A nanobody against bacterial S-adenosylmethionine decarboxylase proenzyme

The surface this nanobody covers on bacterial S-adenosylmethionine decarboxylase proenzyme consists mainly of two helical stretches and their adjoining loops. One is largely polar, while the other sets a histidine among lysines and threonines and leads into a loop bearing a tyrosine and an aspartate. Every structure and outcome here is computed, with nothing measured at the bench.

Target sequence: MKNQSTPTINQFVGLVKTNPFENSLEAIEQLAGSIVNDLNLNVVKKFSHTFSPKGITLIYILSESHLVIHTWPELGVIHIDLATCSFRTLEGFKKTLKHALYDYNNHSIRVKQIDIDKL

Starting nanobody: QVQLQESGGGLVQAGGSLRLSCVASGRSFGFKNAVWFRQAPGKERKFVAAIRGDYIKYAESVKGRFTISRDNAKNTVHLQMNSLKPEDTAVYYCHSYDGADEEEYWGKGTQVTVSS

The predicted pose of the binder on its target:
């Protein structure tokens, strides 16, 4: 049981392997949008950068922390960082990624929760 | 507890139309997202269309023919299926994920059969 007088930060990392995938800002924004909508998170600001020749970094500032997505289309990799103050479980995070990726080709998902108090 | 019920399936000739509905009941939390899947006999269940907040996505095979929509007042999601083809024959399932409860909800499915 966590003390309400200190902030609770749940940090999760997801590594998705899928090839091919559509590496466009529109597609990655749809992926990010699916994740935040499924988790009922509020987006405050959005930033992105498309690297030459490859890769997209998308950053959503959330009212309770952030979502970051990086893509490596040449490796068939999507990396997802989620930090949130509201309670979420590792299994719930993995389930959310599975739902957001239902139409992605032949994908695998690995997830890990980062707990700074247990490093 | 949320329960999903599909309706609107049936037998239709190729080129015809059907409108599927998925109604959520058991409590009033509203559809924030819904996904339609379909499963042909002996095949894996496949993604058809999704509506998640303001985001809508379609499988390539149904783009331009199917339209997903949400009626929040009736806690219902619809799938309008036009220009139906025999390969659209399947059981269609409604799915929703409640991120607050970390729960998946599936309907029992509705049969769509498209004859040539």

Residues are numbered sequentially along each chain, not by an antibody scheme. At the start, the binder's CDR1 and CDR2 lie against the target helix running from Q30 to D38, with CDR2 also reaching H99 and D103. CDR3 covers target D38 and the stretch from T89 to H99, and binder framework residues F37 and F47 rest on target Y102 and D103. Each step mutates the reference, meaning the best design so far.

Step 1 changes Y to G at position 55 and G to F at position 99, and the variant is predicted to be a poorer binder than the reference. In CDR2, Y55 lies against target Q30 and G33, and glycine leaves them uncovered. In CDR3, the new phenylalanine touches target D38, L39 and G92 but gives up the glycine's backbone hydrogen bond to D38. Binder K32, N33 and Y97 lose hydrogen bonds too. Either mutation could be responsible, and neither is kept.

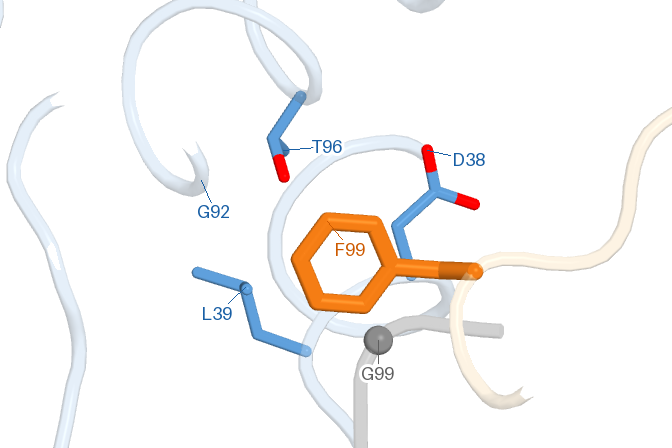
G to F at position 99 near target D38, L39, G92 and T96, with the old side chain gray, the new one orange and target residues blue. The close-ups each come from a single predicted structure, whose polar contacts are dashed; a bond that most other predictions lack is treated as absent in the text.

Step 2, Y to L at position 97: predicted binding holds steady. This CDR3 tyrosine packs against target D38, K95, T96 and H99 and hydrogen bonds to T96 and the G92 backbone. Leucine retains only the H99 contact, which suggests that the tyrosine's hydrogen bonds bring little net benefit. The reference is unchanged.

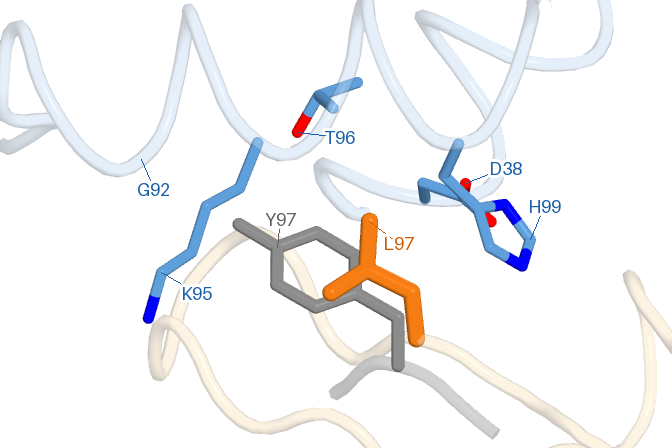
Y to L at position 97, with target D38, G92, K95, T96 and H99.

Step 3 gives a binder with Y to H at position 97 and G to A at position 99, a weaker predicted hit than the reference. The histidine hydrogen bonds to target D38 and H99 but no longer reaches K95 or T96. The alanine touches D38 without the backbone bond, and binder E102 loses part of its hold on target T89. Both mutations are dropped, their effects unseparated.

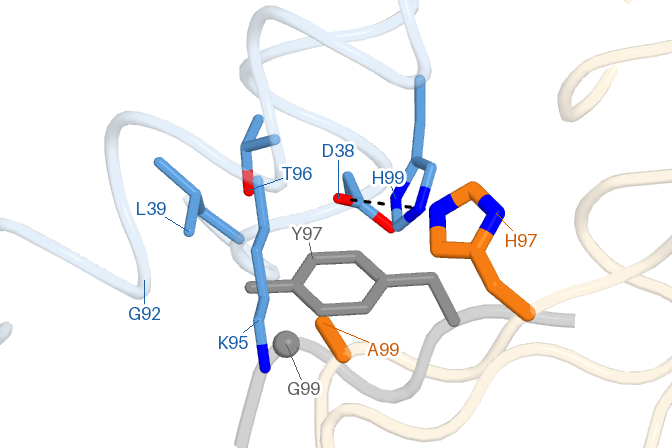
Y to H at position 97 and G to A at position 99, with target D38, L39, G92, K95, T96 and H99.

After step 4, N to V at position 33 and K to A at position 57, the binder is expected to hold the target more loosely. In CDR1, valine still touches target D38 but cannot make the asparagine's hydrogen bond. In CDR2, the lysine's packing and salt bridge with target D103 give way to an alanine that hardly reaches it. Either loss may matter, and the reference stands.

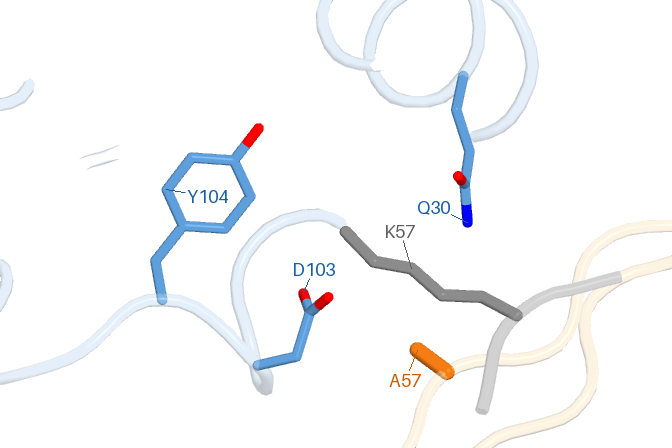
K to A at position 57, with target Q30, D103 and Y104.

Step 5 changes G to E at position 30, and the variant is modelled as an improved binder. Neither residue at this CDR1 position makes lasting contact with the target, although nearby binder N33 now packs against target D38. The contacts do not really explain the gain, which may come from an effect on loop shape. E30 joins the reference.

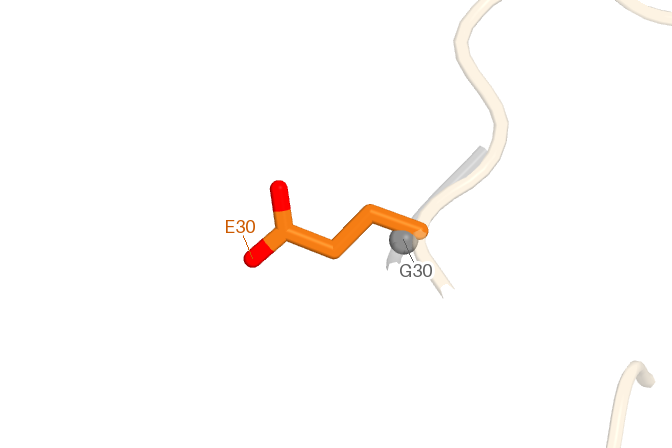
G to E at position 30, with no target residue close enough to draw.

Step 6, K to N at position 32 and Y to T at position 97: predicted binding deteriorates sharply. In the reference, K32 touches target N40 and bonds through its backbone to N37, while Y97 covers target K95, T96 and H99. The variant cannot be placed reliably on the target, so its contacts are unknown. Threonine may be too small to cover that patch, but the asparagine could also be at fault. Neither is kept.

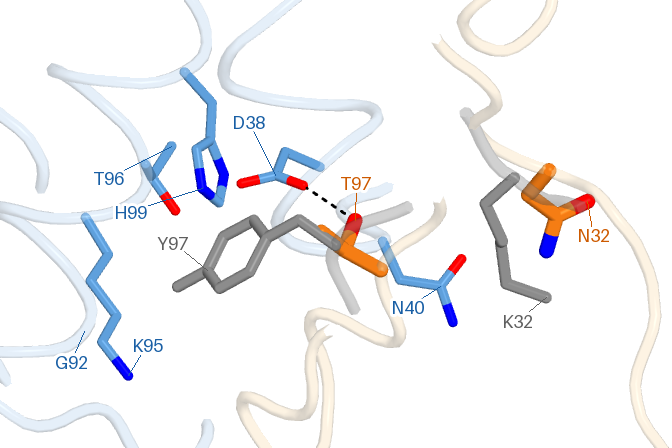
Y to T at position 97 and K to N at position 32, with target D38, N40, G92, K95, T96 and H99.

Step 7 gives a binder with K to Q at position 32 and E to M at position 104, a stronger predicted hit. Glutamine preserves the backbone bond to target N37 and lets go of N40. In CDR3, methionine trades the glutamate's salt bridge with target K95 and contact with H99 for packing on K95, whose long carbon chain can suit a nonpolar partner. Binder N33 gains contact with target H99, and binder R52 adds hydrogen bonds to S34 and H99. Both mutations enter the reference and share the credit.

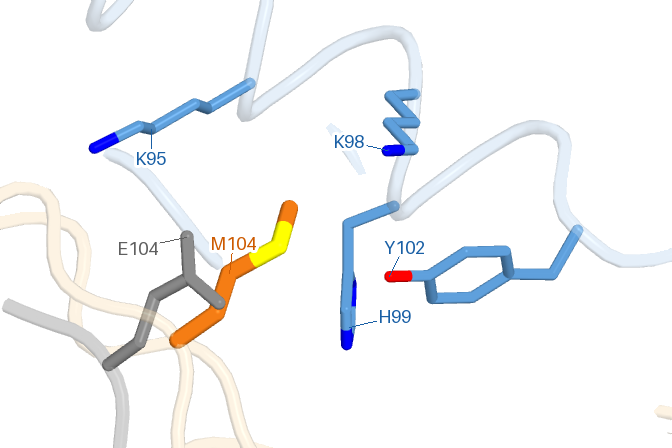
E to M at position 104, with target K95, K98, H99 and Y102.

After step 8, K to V at position 57 and Y to F at position 97, the binder is predicted to hold on more tightly. Valine stays against target D103 without a salt bridge. Phenylalanine keeps the ring's packing on target D38, K95, T96 and H99 while shedding the hydrogen bonds to G92 and T96. Polar groups must give up water to enter an interface, so their bonds may not always repay the cost. Both mutations are carried forward.

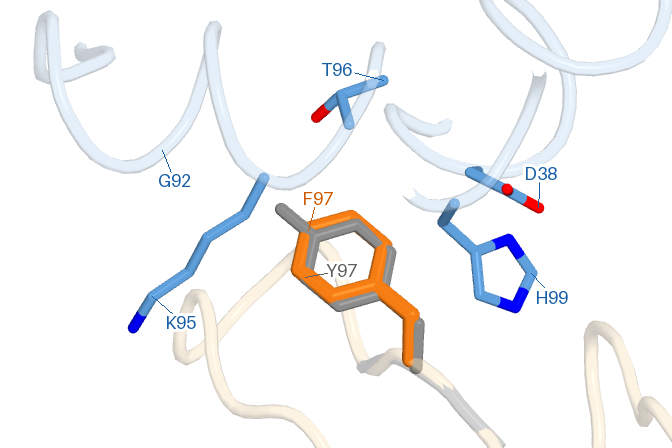
Y to F at position 97, with target D38, G92, K95, T96 and H99.

Step 9 changes F back to Y at position 97, and the variant is computed to be a poorer binder. The hydrogen bonds to target G92 and T96 return, and the ring packs against the same residues. Only the hydroxyl differs, so in this setting the patch appears to prefer a plain ring. F97 stays.

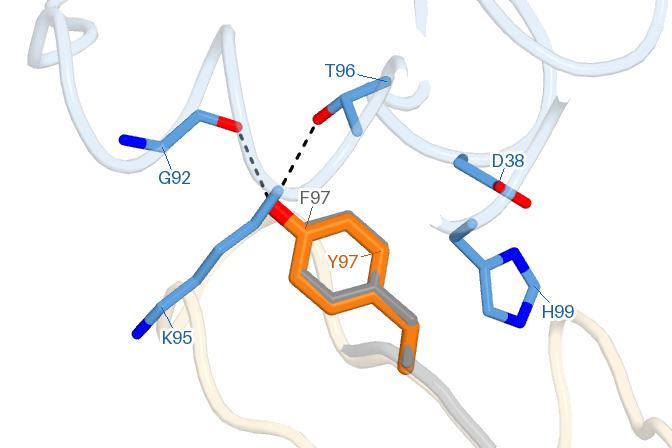
F to Y at position 97, with target D38, G92, K95, T96 and H99.

Step 10, S to A at position 96: predicted binding falls steeply. The serine only grazes target H99, yet the variant has no dependable placement on the target. So slight a contact cannot explain this, and the serine may instead support the base of CDR3. It is retained.

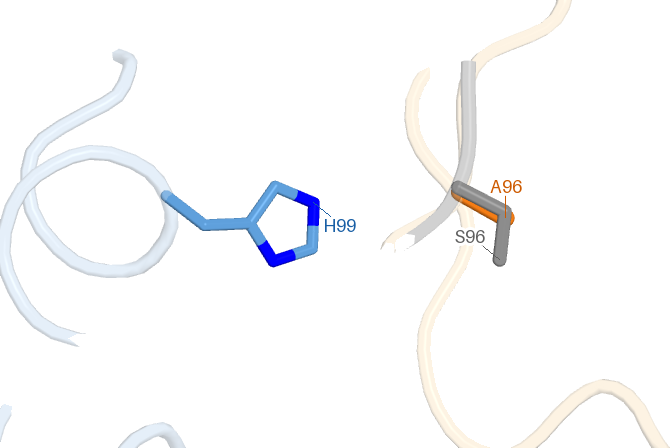
S to A at position 96, with target H99.

Step 11 gives a binder with D to E at position 54 and F to Y at position 97, a predicted hit comparable to the reference. Position 54 in CDR2 has no stable target contact with either residue, and the tyrosine again bonds to target G92 and T96. Since tyrosine alone fares worse, E54 may compensate, though the contacts do not show how. The reference remains as it is.

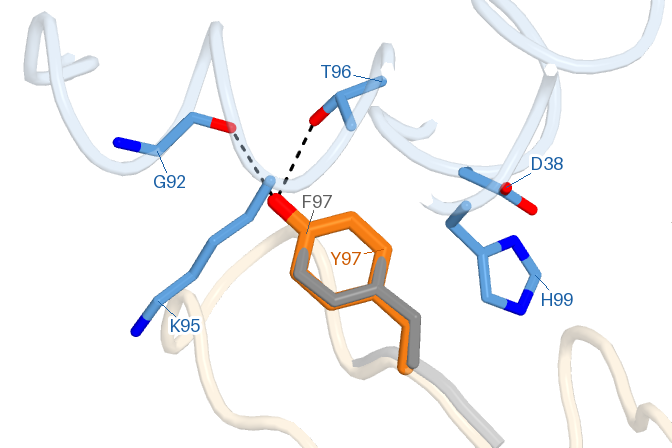
F to Y at position 97, with target D38, G92, K95, T96 and H99.

After step 12, Y to R at position 55, the binder is expected to hold the target much more loosely. Arginine keeps the contact with target G33, loses Q30 and brings a positive charge close to target K46. The backbone bond from binder G53 to target N37 goes, as does packing by binder N33 on D38 and R52 on A100. Repulsion and the missing ring plausibly unsettle this edge, and Y55 stays.

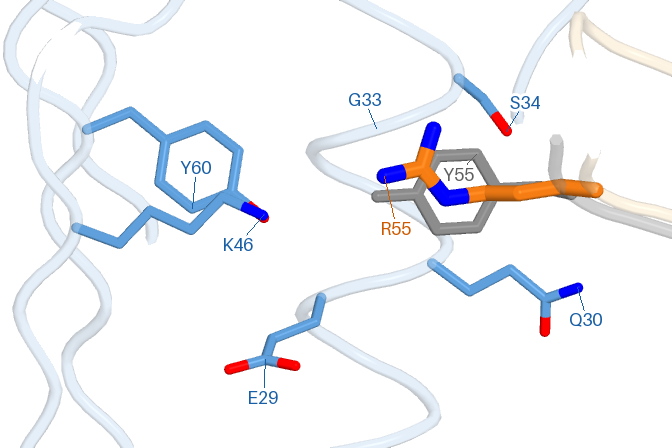
Y to R at position 55, with target E29, Q30, G33, S34, K46 and Y60.

Step 13 changes V to Y at position 57, and the variant is modelled as a much poorer binder. The tyrosine lies against target Q30 instead of D103. Binder H95 gains contact with target H99, and binder G99 bonds to the D38 backbone, but binder N33 and V35 both lose H99. The bulky ring seems to shift how the binder sits, and it is rejected.

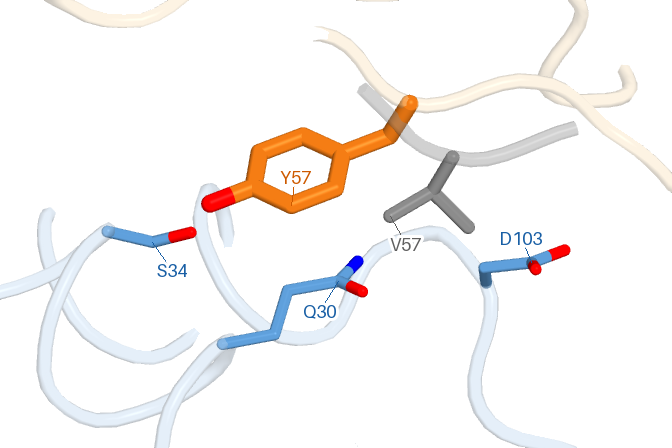
V to Y at position 57, with target Q30, S34 and D103.

Step 14, Q to P at position 32: predicted binding declines. The backbone hydrogen bond to target N37 survives, so the contacts offer no explanation. Proline restricts the backbone and may strain CDR1. The reference keeps Q32.

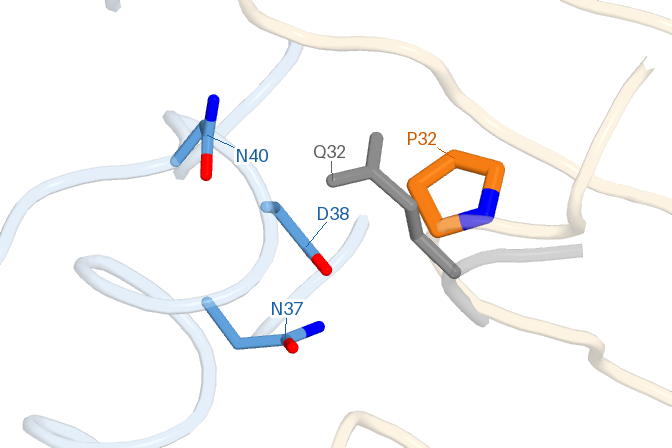
Q to P at position 32, with target N37, D38 and N40.

Step 15 gives a binder with G to E at position 53, a far weaker predicted hit. The backbone still bonds to target N37, but neighboring binder R52 loses its packing on target H99 and A100 and turns toward N37 and D38, forming a salt bridge with the latter. Glycine may provide the room or backbone shape that keeps R52 in place, and it stays.

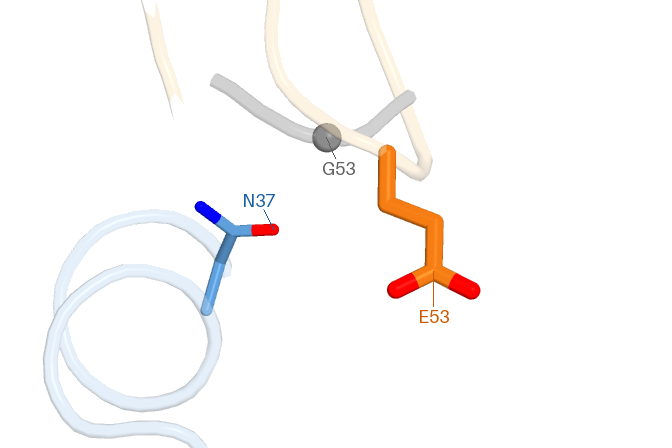
G to E at position 53, with target N37.

After step 16, R to F at position 52 and E to S at position 102, the binder is predicted to hold on far more loosely. In the reference, R52 spans target S34, H99 and A100 and hydrogen bonds to H99, while E102 bonds to target T89 and K95 and touches G92. Phenylalanine cannot supply arginine's hydrogen bonds, and serine has less reach than glutamate. No trustworthy complex emerges and the blame cannot be divided, so both are dropped.

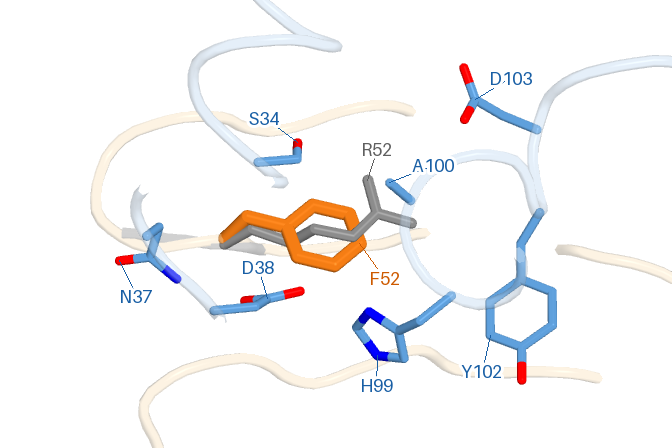
R to F at position 52, with the variant laid onto the earlier design's pose beside target S34, N37, D38, H99, A100, Y102 and D103.

The best design overall is the one from step 8, carrying E30, Q32, V57, F97 and M104. It is predicted to bind far better than the starting nanobody, with a confidently modelled interface.

Final nanobody: QVQLQESGGGLVQAGGSLRLSCVASGRSFEFQNAVWFRQAPGKERKFVAAIRGDYIVYAESVKGRFTISRDNAKNTVHLQMNSLKPEDTAVYYCHSFDGADEEMYWGKGTQVTVSS

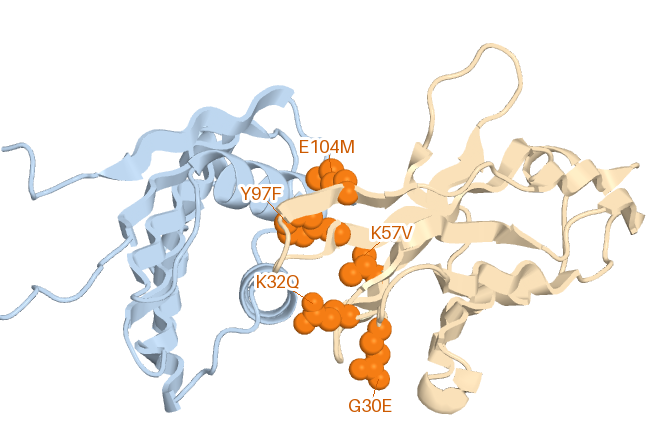
The whole final complex, with the target pale blue, the binder pale orange and side chains that differ from the start as orange spheres.

The predictions favor a binder that surrounds target H99, with polar N33 and R52 hydrogen bonding to it and nonpolar V35 and F97 packing against it. Phenylalanine is the favored residue at position 97, where it also covers target D38, K95 and T96. Target Y102 and D103 are covered by binder F37, F47, H95 and a compact V57. Along the first helix, the favored arrangement has binder Y55 over target Q30 and G33, with the backbones of Q32 and G53 bonding to N37. In CDR3, binder E102 supplies hydrogen bonds to target T89, and M104 lies along target K95 and K98. Binder E30 and S96 are favored despite little or no direct contact.

The predictions argue against arginine at binder position 55 near target K46, a bulky ring at 57, glutamate at 53, proline at 32 and alanine at 96. Replacing binder G99 also fares poorly, though only ever alongside another mutation. On this surface, they favor preserving close packing around target H99 over adding a hydrogen bond or salt bridge for its own sake.